# Mutating an antibody Fv against a helix-turn-helix protein

The target was a helix-turn-helix domain-containing protein from Planctomycetota, possibly just one domain of it.

Target sequence: MNAWKRWLMQNNADNKLLLNVREAAGLLGISRSFLYELTAKPDFPVPPIQIGAKIMFNKRKWLKWIEMDCPKTREKFEQLQKVGK

Starting antibody Fv: VH: EVQLQESGPSLVKPSQTLSLTCSVTGDSITEGDYSWIRKFPGNKLEYMGYIDSEGEPDYHPSLKSRISITRDTSKNQYYLQLNSVTTEDTATYYCASLRNLVWGAGTTVTVSS VL: DIVLTQSPATLSVTPGDSVSLSCRASQSILEALHWYQQKSHESPRLLIKYAEKLHSGIPSRFSGSGSGTDFTLSINSVETEDFGMYFCQQEYKDFRTFGGGTKLEIK

Predicted structure:
């Protein structure tokens, strides 16, 4: 089990349900400004959640998206989640 | 409409602290990340660090021991302090908005005895 | 740090020529690359953001392309006001880095 999968299991146990922009970008190892650019695309796989003036992300979906090797579109992400039935 | 203007001394002696001010108009420094960048003689650019929308700074590892970036939100200004300067710190210093990708005009600082 | 290597260092052209400037990253940065122009004694001017997005107010003779590690800034029919320094900047990581620059000069 690689270090990334160990991190995922630990963070799921913390009962945190949402990620802010800093946390979501940190999980990808990218800048916050680039995260804003990526997530502004209408077909981005994990749509941002607007809470007041802030953008957040569903943690479970974010981690699942990363686990599936970051598919580029929502359609591809949904297809990958259906595979293995 | 976003404008940034650097101010501070043009000459600093070795071992002293370089202090610069960036005045920002047209946007609030609490709505984005703001950075300091310097251009050495010979056109090499170095990203020094930034202060984020919540006031938390982050620094290039090579400067971390002697750099400080702070702000005053009531004046819409942010600041650079670089301690223990040497002649190798002679450069043109820019402040820049990371959100708007807009730079100030720059201020040239010479470190010399 | 992510190293950006720009080539050529100097490009001498006649107005009306079309040119391409190269920026190569030491690792993939996806599309997180900006292009700037800087003339003597001026602040850098944003031309292209995120590899290919022309910034507002920049003439359409400028264009950007590339993804991953190899990026190109193209100038179709160089005009006299285009001479100066061009540099790329990555925004993939919080500690942004810059290329060494390409000087575009009159032949």
């Amino acid at each position: 089990m690689n270090a990334w999968k160990r991190w995922l299991m630990q963070n799921n146990a913390d009962n945190k349900l949402l990620l802010n922009v800093r946390e979501a970008a940190g999980l990808l190892g990218i800048s916050r400004s680039f995260l804003y650019e990526l997530t502004a695309k209408p077909d981005f796989p994990v749509p941002p959640i607007q809470i007041g003036a802030k953008i957040m992300f569903n943690k479970r979906k974010w981690l699942k998206w990363i686990e599936m090797d970051c598919p580029k579109t929502r359609e591809k992400f949904e297809q990958l989640q259906k595979v293995g039935k | 409409e976003v404008q940034l203007q650097e101010s501070g001394p043009s000459l600093v002696k070795p071992s002293q602290t370089l202090s610069l001010t960036c005045s920002v108009t047209g946007d609030s420094i609490t709505e984005g990340d703001y950075s300091w960048i310097r251009k050495f003689p010979g056109n090499k650019l170095e990203y020094m660090g930034y202060i984020d929308s919540e006031g938390e700074p982050d620094y290039h590892p090579s400067l971390k021991s002697r750099i400080s970036i702070t702000r005053d939100t009531s004046k819409n200004q942010y600041y650079l302090q670089l301690n223990s300067v040497t002649t190798e710190d002679t450069a043109t210093y820019y402040c820049a908005s990371l959100r708007n990708l807009v730079w100030g005009a720059g201020t040239t600082v010479t470190v010399s005895s | 740090d992510i190293v950006l290597t720009q080539s050529p260092a100097t490009l001498s052209v006649t107005p009306g020529d079309s040119v391409s400037l190269s920026c190569r990253a030491s690792q993939s940065i996806l599309e997180a690359l900006h292009w700037y122009q800087q003339k003597s004694h001026e602040s850098p001017r944003l031309l292209i953001k995120y590899a290919e997005k022309l910034h507002s107010g920049i003439p359409s003779r400028f264009s950007g392309s590339g993804s991953g590690t190899d990026f190109t800034l193209s100038i179709n029919s160089v005009e006299t006001e285009d001479f100066g320094m061009y540099f790329c900047q990555q925004e993939y990581k919080d500690f942004r880095t810059f290329g060494g620059g390409t000087k575009l000069e009159i032949k």

The site centered on a target loop, Gly29 to Ser31, and the following helix, which carried Arg32, Ser33, Phe34 and Glu37. Numbering runs sequentially along each chain, without an antibody numbering scheme. Every structure and effect described here came from computational prediction, and none was measured.

## The light chain along the loop and helix

The first mutant carried light-chain Y92F in CDR-L3, where Tyr92 lay against target Ile30 and Phe34 and shared a backbone-to-backbone hydrogen bond with Ser31. If tested, it was expected to come out ahead of the starting design, and it became the parent sequence, the base for further mutations. Phe92 kept those contacts, and a salt bridge appeared between heavy-chain Glu54 and target Lys54. Dropping the hydroxyl may have suited the two nonpolar neighbors.

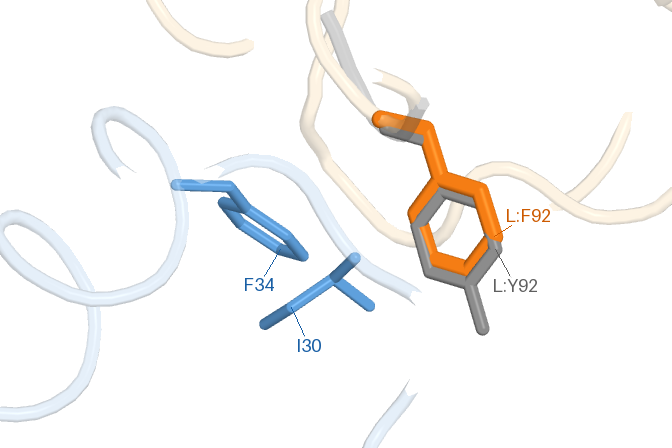
Light-chain Y92F, with the old side chain gray, the new one orange, and target Ile30 and Phe34 blue. Each close-up shows one of several predicted models, with close polar atoms joined by dashes; the discussion ignores those that don't recur across predictions.

Light-chain Y50H changed a CDR-L2 tyrosine that hydrogen-bonded to the target's Ser33 backbone and rested against Phe34 and Glu37. Predicted affinity turned out lower than the parent's. His50 retained only the Glu37 contact, probably because its smaller ring lacked tyrosine's reach.

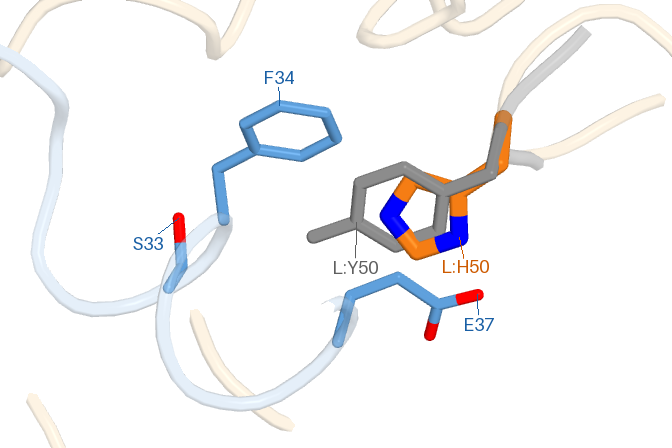
Light-chain Y50H beside target Ser33, Phe34 and Glu37.

Light-chain K93G removed a CDR-L3 side chain that donated a hydrogen bond to the backbone of target Gly29. This mutant's modelled affinity sank below the parent's. Gly93 only grazed target Ser31, so the lost bond, and perhaps a floppier loop, could explain the drop.

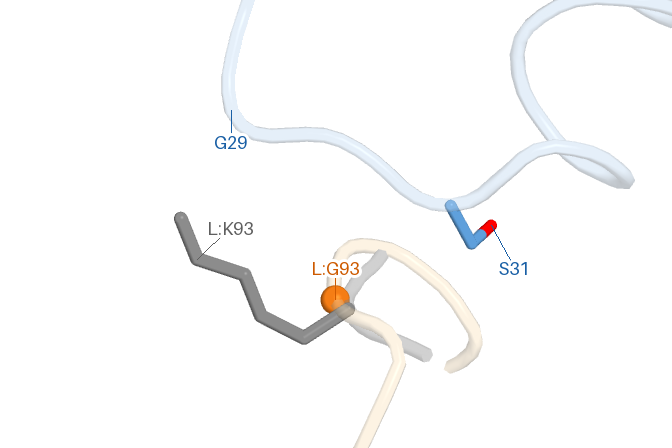
Light-chain K93G with target Gly29 and Ser31.

Light-chain R96L replaced a CDR-L3 arginine that hydrogen-bonded to target Ser33 in the parent. For the modelled complex, this was a strongly affinity-reducing change. The Fv could not be placed reliably, so there were no new contacts to read, but a leucine side chain cannot supply that bond.

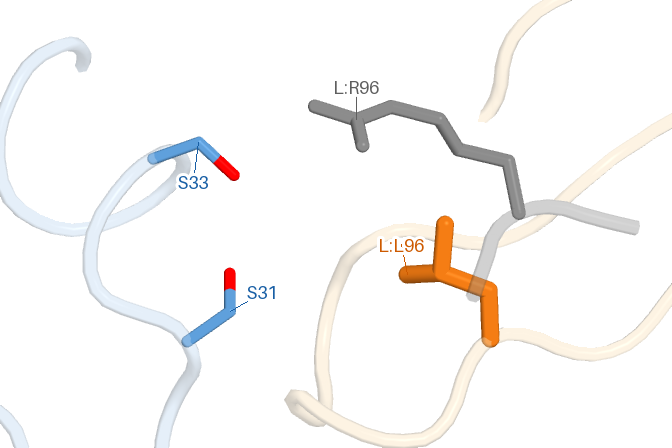
Light-chain R96L near target Ser31 and Ser33.

Heavy-chain R99Y/light-chain Y50H paired a change at CDR-H3 Arg99, which had no stable target contact, with replacement of the tyrosine spanning target Ser33, Phe34 and Glu37. This form was predicted to grip less tightly than the parent. Tyr99 settled against target Ser33 and Tyr36, while His50 touched Phe34 and Glu37 without the backbone hydrogen bond. The added packing apparently did not compensate, though R99Y was never tried alone.

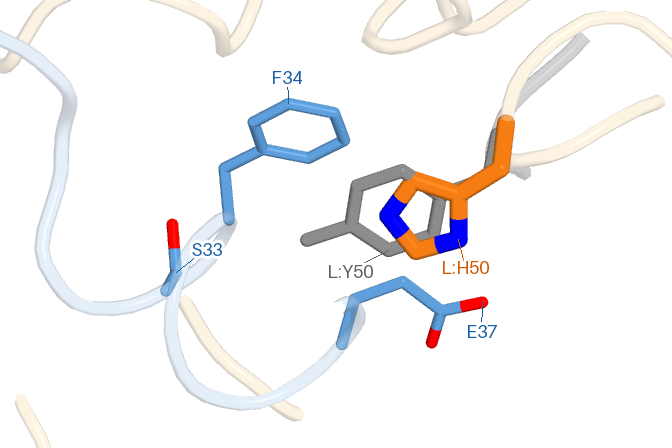
Light-chain Y50H from the double mutant, with target Ser33, Phe34 and Glu37.

## The target's serines and the heavy-chain side

Light-chain E91V altered a CDR-L3 glutamate whose backbone hydrogen-bonded to target Ser31 and whose side chain touched and hydrogen-bonded to Ser33. This mutation greatly worsened predicted binding, leaving no trustworthy arrangement of the complex. Valine's short, nonpolar side chain presumably made a poor partner for the serine hydroxyl.

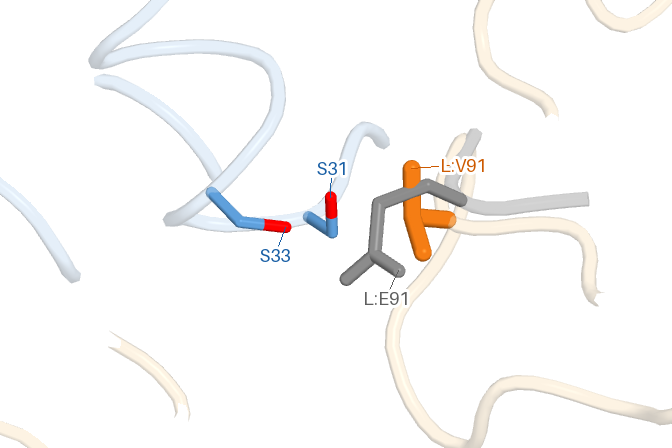
Light-chain E91V with target Ser31 and Ser33.

Heavy-chain E56V changed a CDR-H2 residue that only brushed target Arg22. In a test, it would be expected to come out about level with the parent, and it was not kept. Val56 made no lasting contact, suggesting that this peripheral position contributed little with either residue.

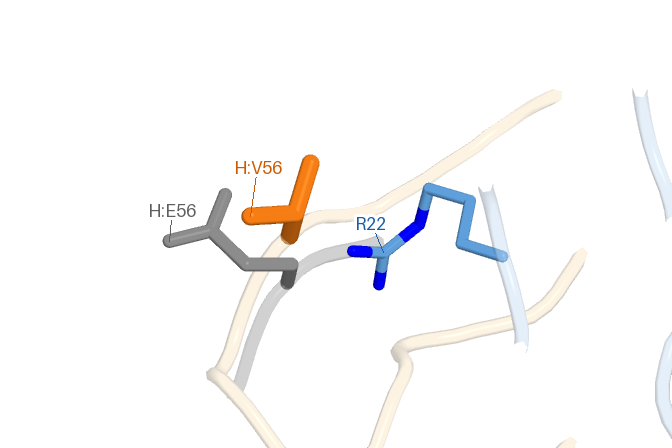
Heavy-chain E56V near target Arg22.

Light-chain E91Q put an amide in place of the carboxylate on the residue that held target Ser31 and Ser33. Computed affinity turned out far lower, with no dependable binding geometry. Since glutamine is nearly the same size and can still hydrogen-bond, this result and the valine one together pointed to a need for the negative charge.

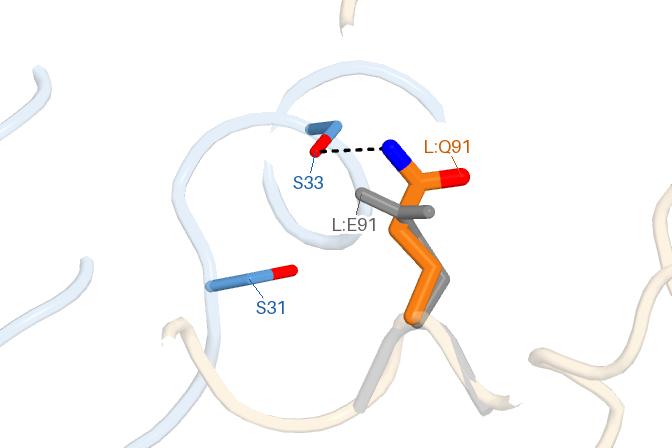
Light-chain E91Q beside target Ser31 and Ser33.

Heavy-chain L98V/light-chain H55E changed residues in CDR-H3 and CDR-L2, respectively, neither of which consistently touched the target. The mutant's predicted affinity rose above the parent's, and both mutations entered the parent sequence. Val98 just reached target Ser33, while Glu55 still had no regular partner. These contacts did not explain the gain, and neither mutation could be credited alone.

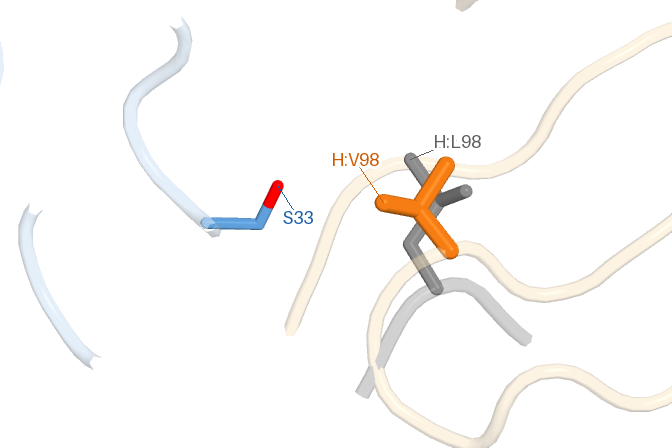
Heavy-chain L98V near target Ser33.

## Around target Phe34

Light-chain Y50Q/K93R replaced both the tyrosine lying across target Ser33, Phe34 and Glu37 and the lysine bonded to the Gly29 backbone. In the computed complex, the pair sharply reduced affinity, and the Fv's placement became uncertain. Losing the aromatic ring was a plausible cause, but the arginine's share could not be separated.

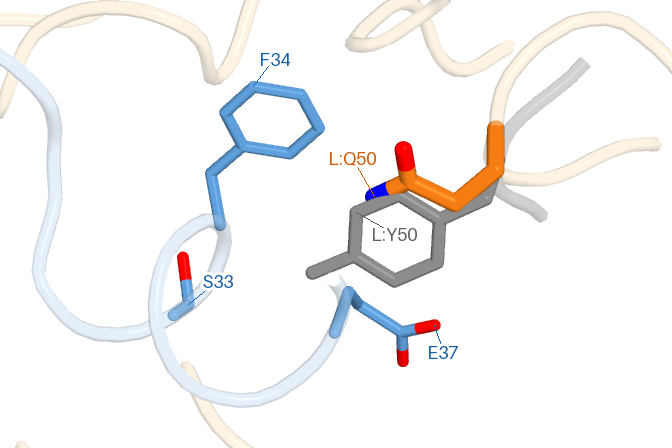
Light-chain Y50Q with target Ser33, Phe34 and Glu37.

Light-chain E31G removed a CDR-L1 side chain that, in the parent, leaned on target Phe34 and formed a salt bridge with Lys41. This form was predicted to hold the target less tightly. Gly31 made only glancing contact with Phe34, and the lost packing and charge pairing probably accounted for the decline.

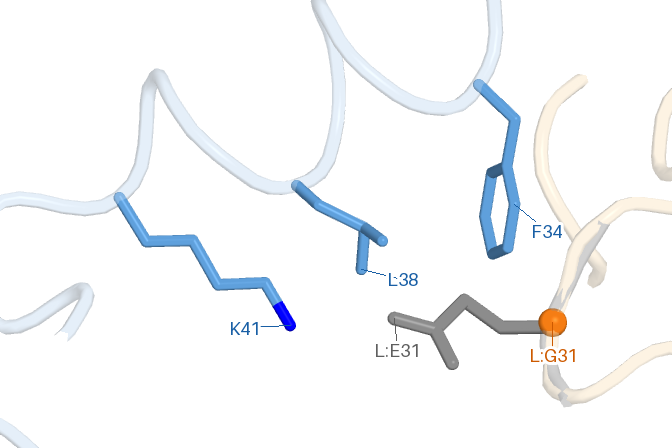
Light-chain E31G with target Phe34, Leu38 and Lys41.

Next door, light-chain A32L enlarged an alanine that sat against target Phe34. This substitution made modelled binding much worse, and no convincing complex emerged. A likely reading was that the space beside the phenyl ring fitted a methyl group but could not take leucine.

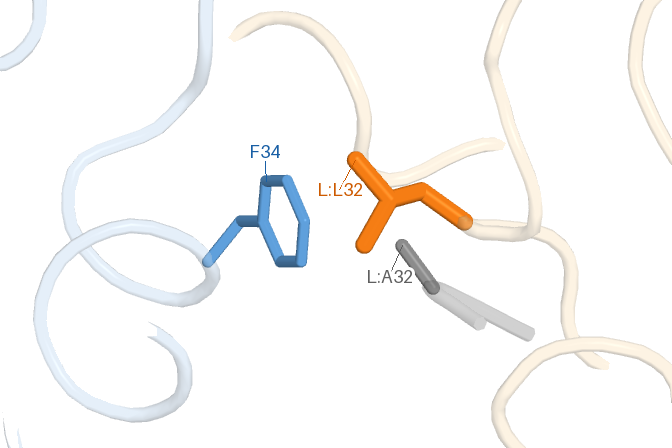
Light-chain A32L beside target Phe34.

Light-chain E31L swapped the glutamate contacting target Phe34 and Lys41 for a hydrophobic residue of similar size. If tested, it was expected to fall behind the parent. Leu31 scarcely met Phe34 and could not form the salt bridge. Together with the glycine mutant, this suggested that bulk alone was no substitute for an acid near Lys41.

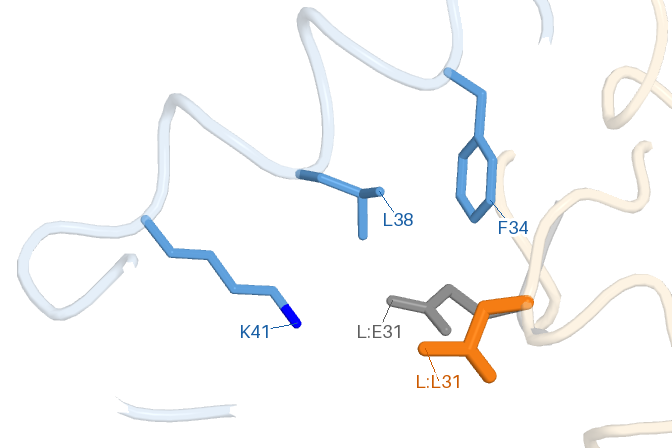
Light-chain E31L near target Phe34, Leu38 and Lys41.

Light-chain Y50R introduced a positive charge where tyrosine bonded to the target's Ser33 backbone and covered Phe34 and Glu37. Predicted affinity turned out far lower, without a reliable structure to inspect. Arginine could in principle have paired with Glu37, but as with histidine and glutamine, the result suggested that this surface preferred a large ring tipped with a hydroxyl.

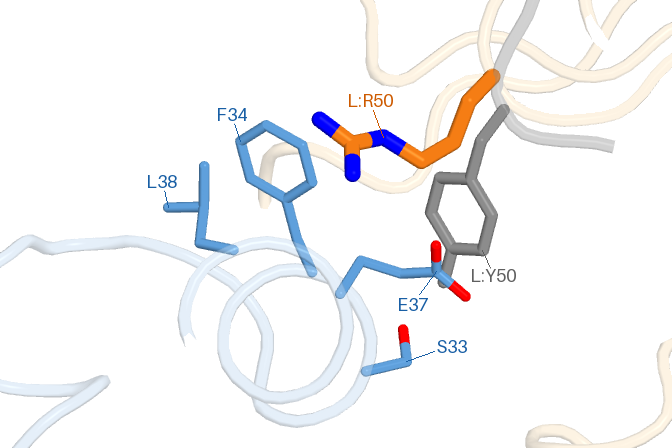
Light-chain Y50R with target Ser33, Phe34, Glu37 and Leu38.

## CDR-L3 at the start of the target helix

Light-chain F92Y restored the hydroxyl on the residue that contacted target Ile30 and Phe34 and bonded through its backbone to Ser31. The mutant's expected affinity dropped below the parent's. Tyr92 made the same contacts, which left the difference unexplained, but the reversal supported a preference for phenylalanine beside this nonpolar patch.

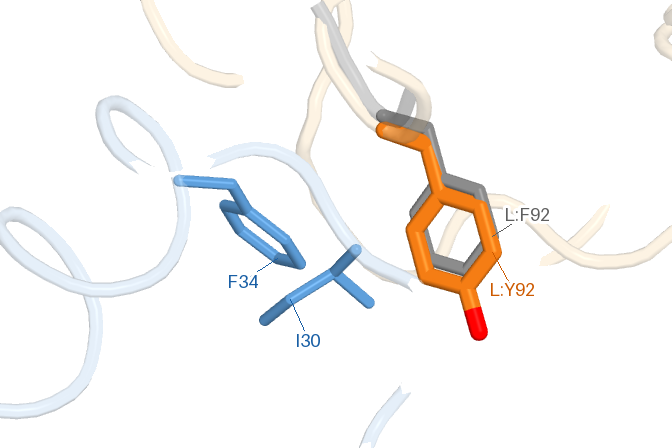
Light-chain F92Y against target Ile30 and Phe34.

Light-chain R96L, now made in the updated parent sequence, again removed the arginine bonded to target Ser33. For the predicted complex, it was a severely affinity-reducing change. Leu96 had no persistent target contact, and light-chain Tyr50 also lost its bond to the Ser33 backbone. The arginine may therefore have helped position that serine for other partners.

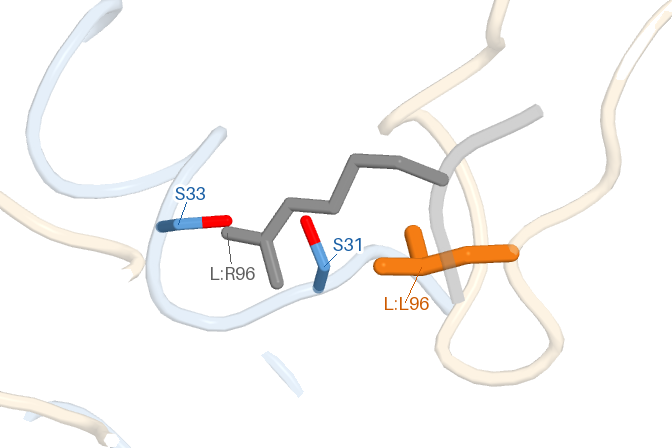
Light-chain R96L with target Ser31 and Ser33.

Light-chain D94E added one methylene to a CDR-L3 aspartate that rested against target Ser31. This form was predicted to grip more tightly than the parent and was kept. Glu94 retained the Ser31 contact and gained both a salt bridge with target Arg32 and a hydrogen bond to its backbone. The extra length probably brought the same charge within reach of both.

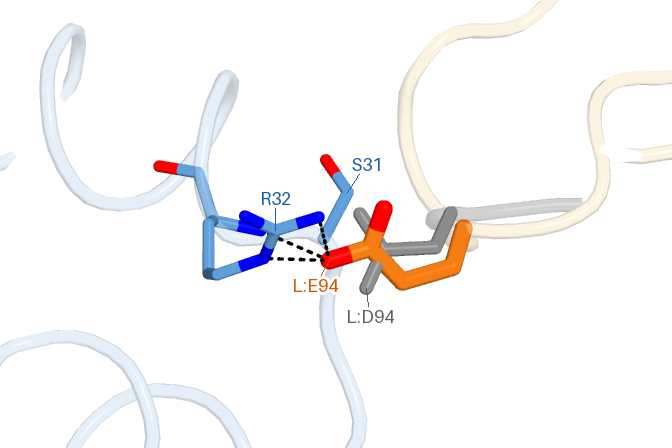
Light-chain D94E with target Ser31 and Arg32, the old binder overlaid on the new pose.

## What the target wants from a binder

The best design combined light-chain H55E/Y92F/D94E with heavy-chain L98V. Its predicted binding was far better than the starting design's, although confidence in the modelled interface was only moderate.

Final sequence: VH: EVQLQESGPSLVKPSQTLSLTCSVTGDSITEGDYSWIRKFPGNKLEYMGYIDSEGEPDYHPSLKSRISITRDTSKNQYYLQLNSVTTEDTATYYCASVRNLVWGAGTTVTVSS VL: DIVLTQSPATLSVTPGDSVSLSCRASQSILEALHWYQQKSHESPRLLIKYAEKLESGIPSRFSGSGSGTDFTLSINSVETEDFGMYFCQQEFKEFRTFGGGTKLEIK

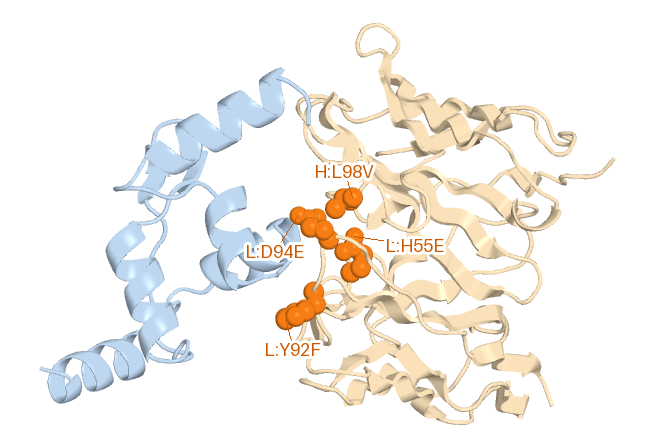
The whole final complex, with the target pale blue, the binder pale orange and the side chains that differ from the start as orange spheres.

The predictions favored an interface carried mostly by the light chain. Around target Phe34, they preferred light-chain Phe92 as a nonpolar ring, Ala32 as a small neighbor, and Tyr50 for both packing and a hydrogen bond. Along the loop and the start of the helix, they favored polar light-chain residues: Glu91 and Arg96 for target Ser33, Lys93 for the Gly29 backbone, and the longer acid, Glu94, for Arg32.

Complementary charges surrounded this core. Light-chain Glu31 and Lys53 paired with target Lys41 and Glu37, and heavy-chain Asp33 and Asp52 with target Arg32 and Arg22, though of those four binder residues only Glu31 was mutated.

In the light chain, the predictions argued against adding bulk at position 32, replacing Tyr50, restoring the hydroxyl at 92, trimming 93 to glycine, or removing the charge at 31, 91 or 96. At position 91, even a change as conservative as glutamine carried a large predicted cost.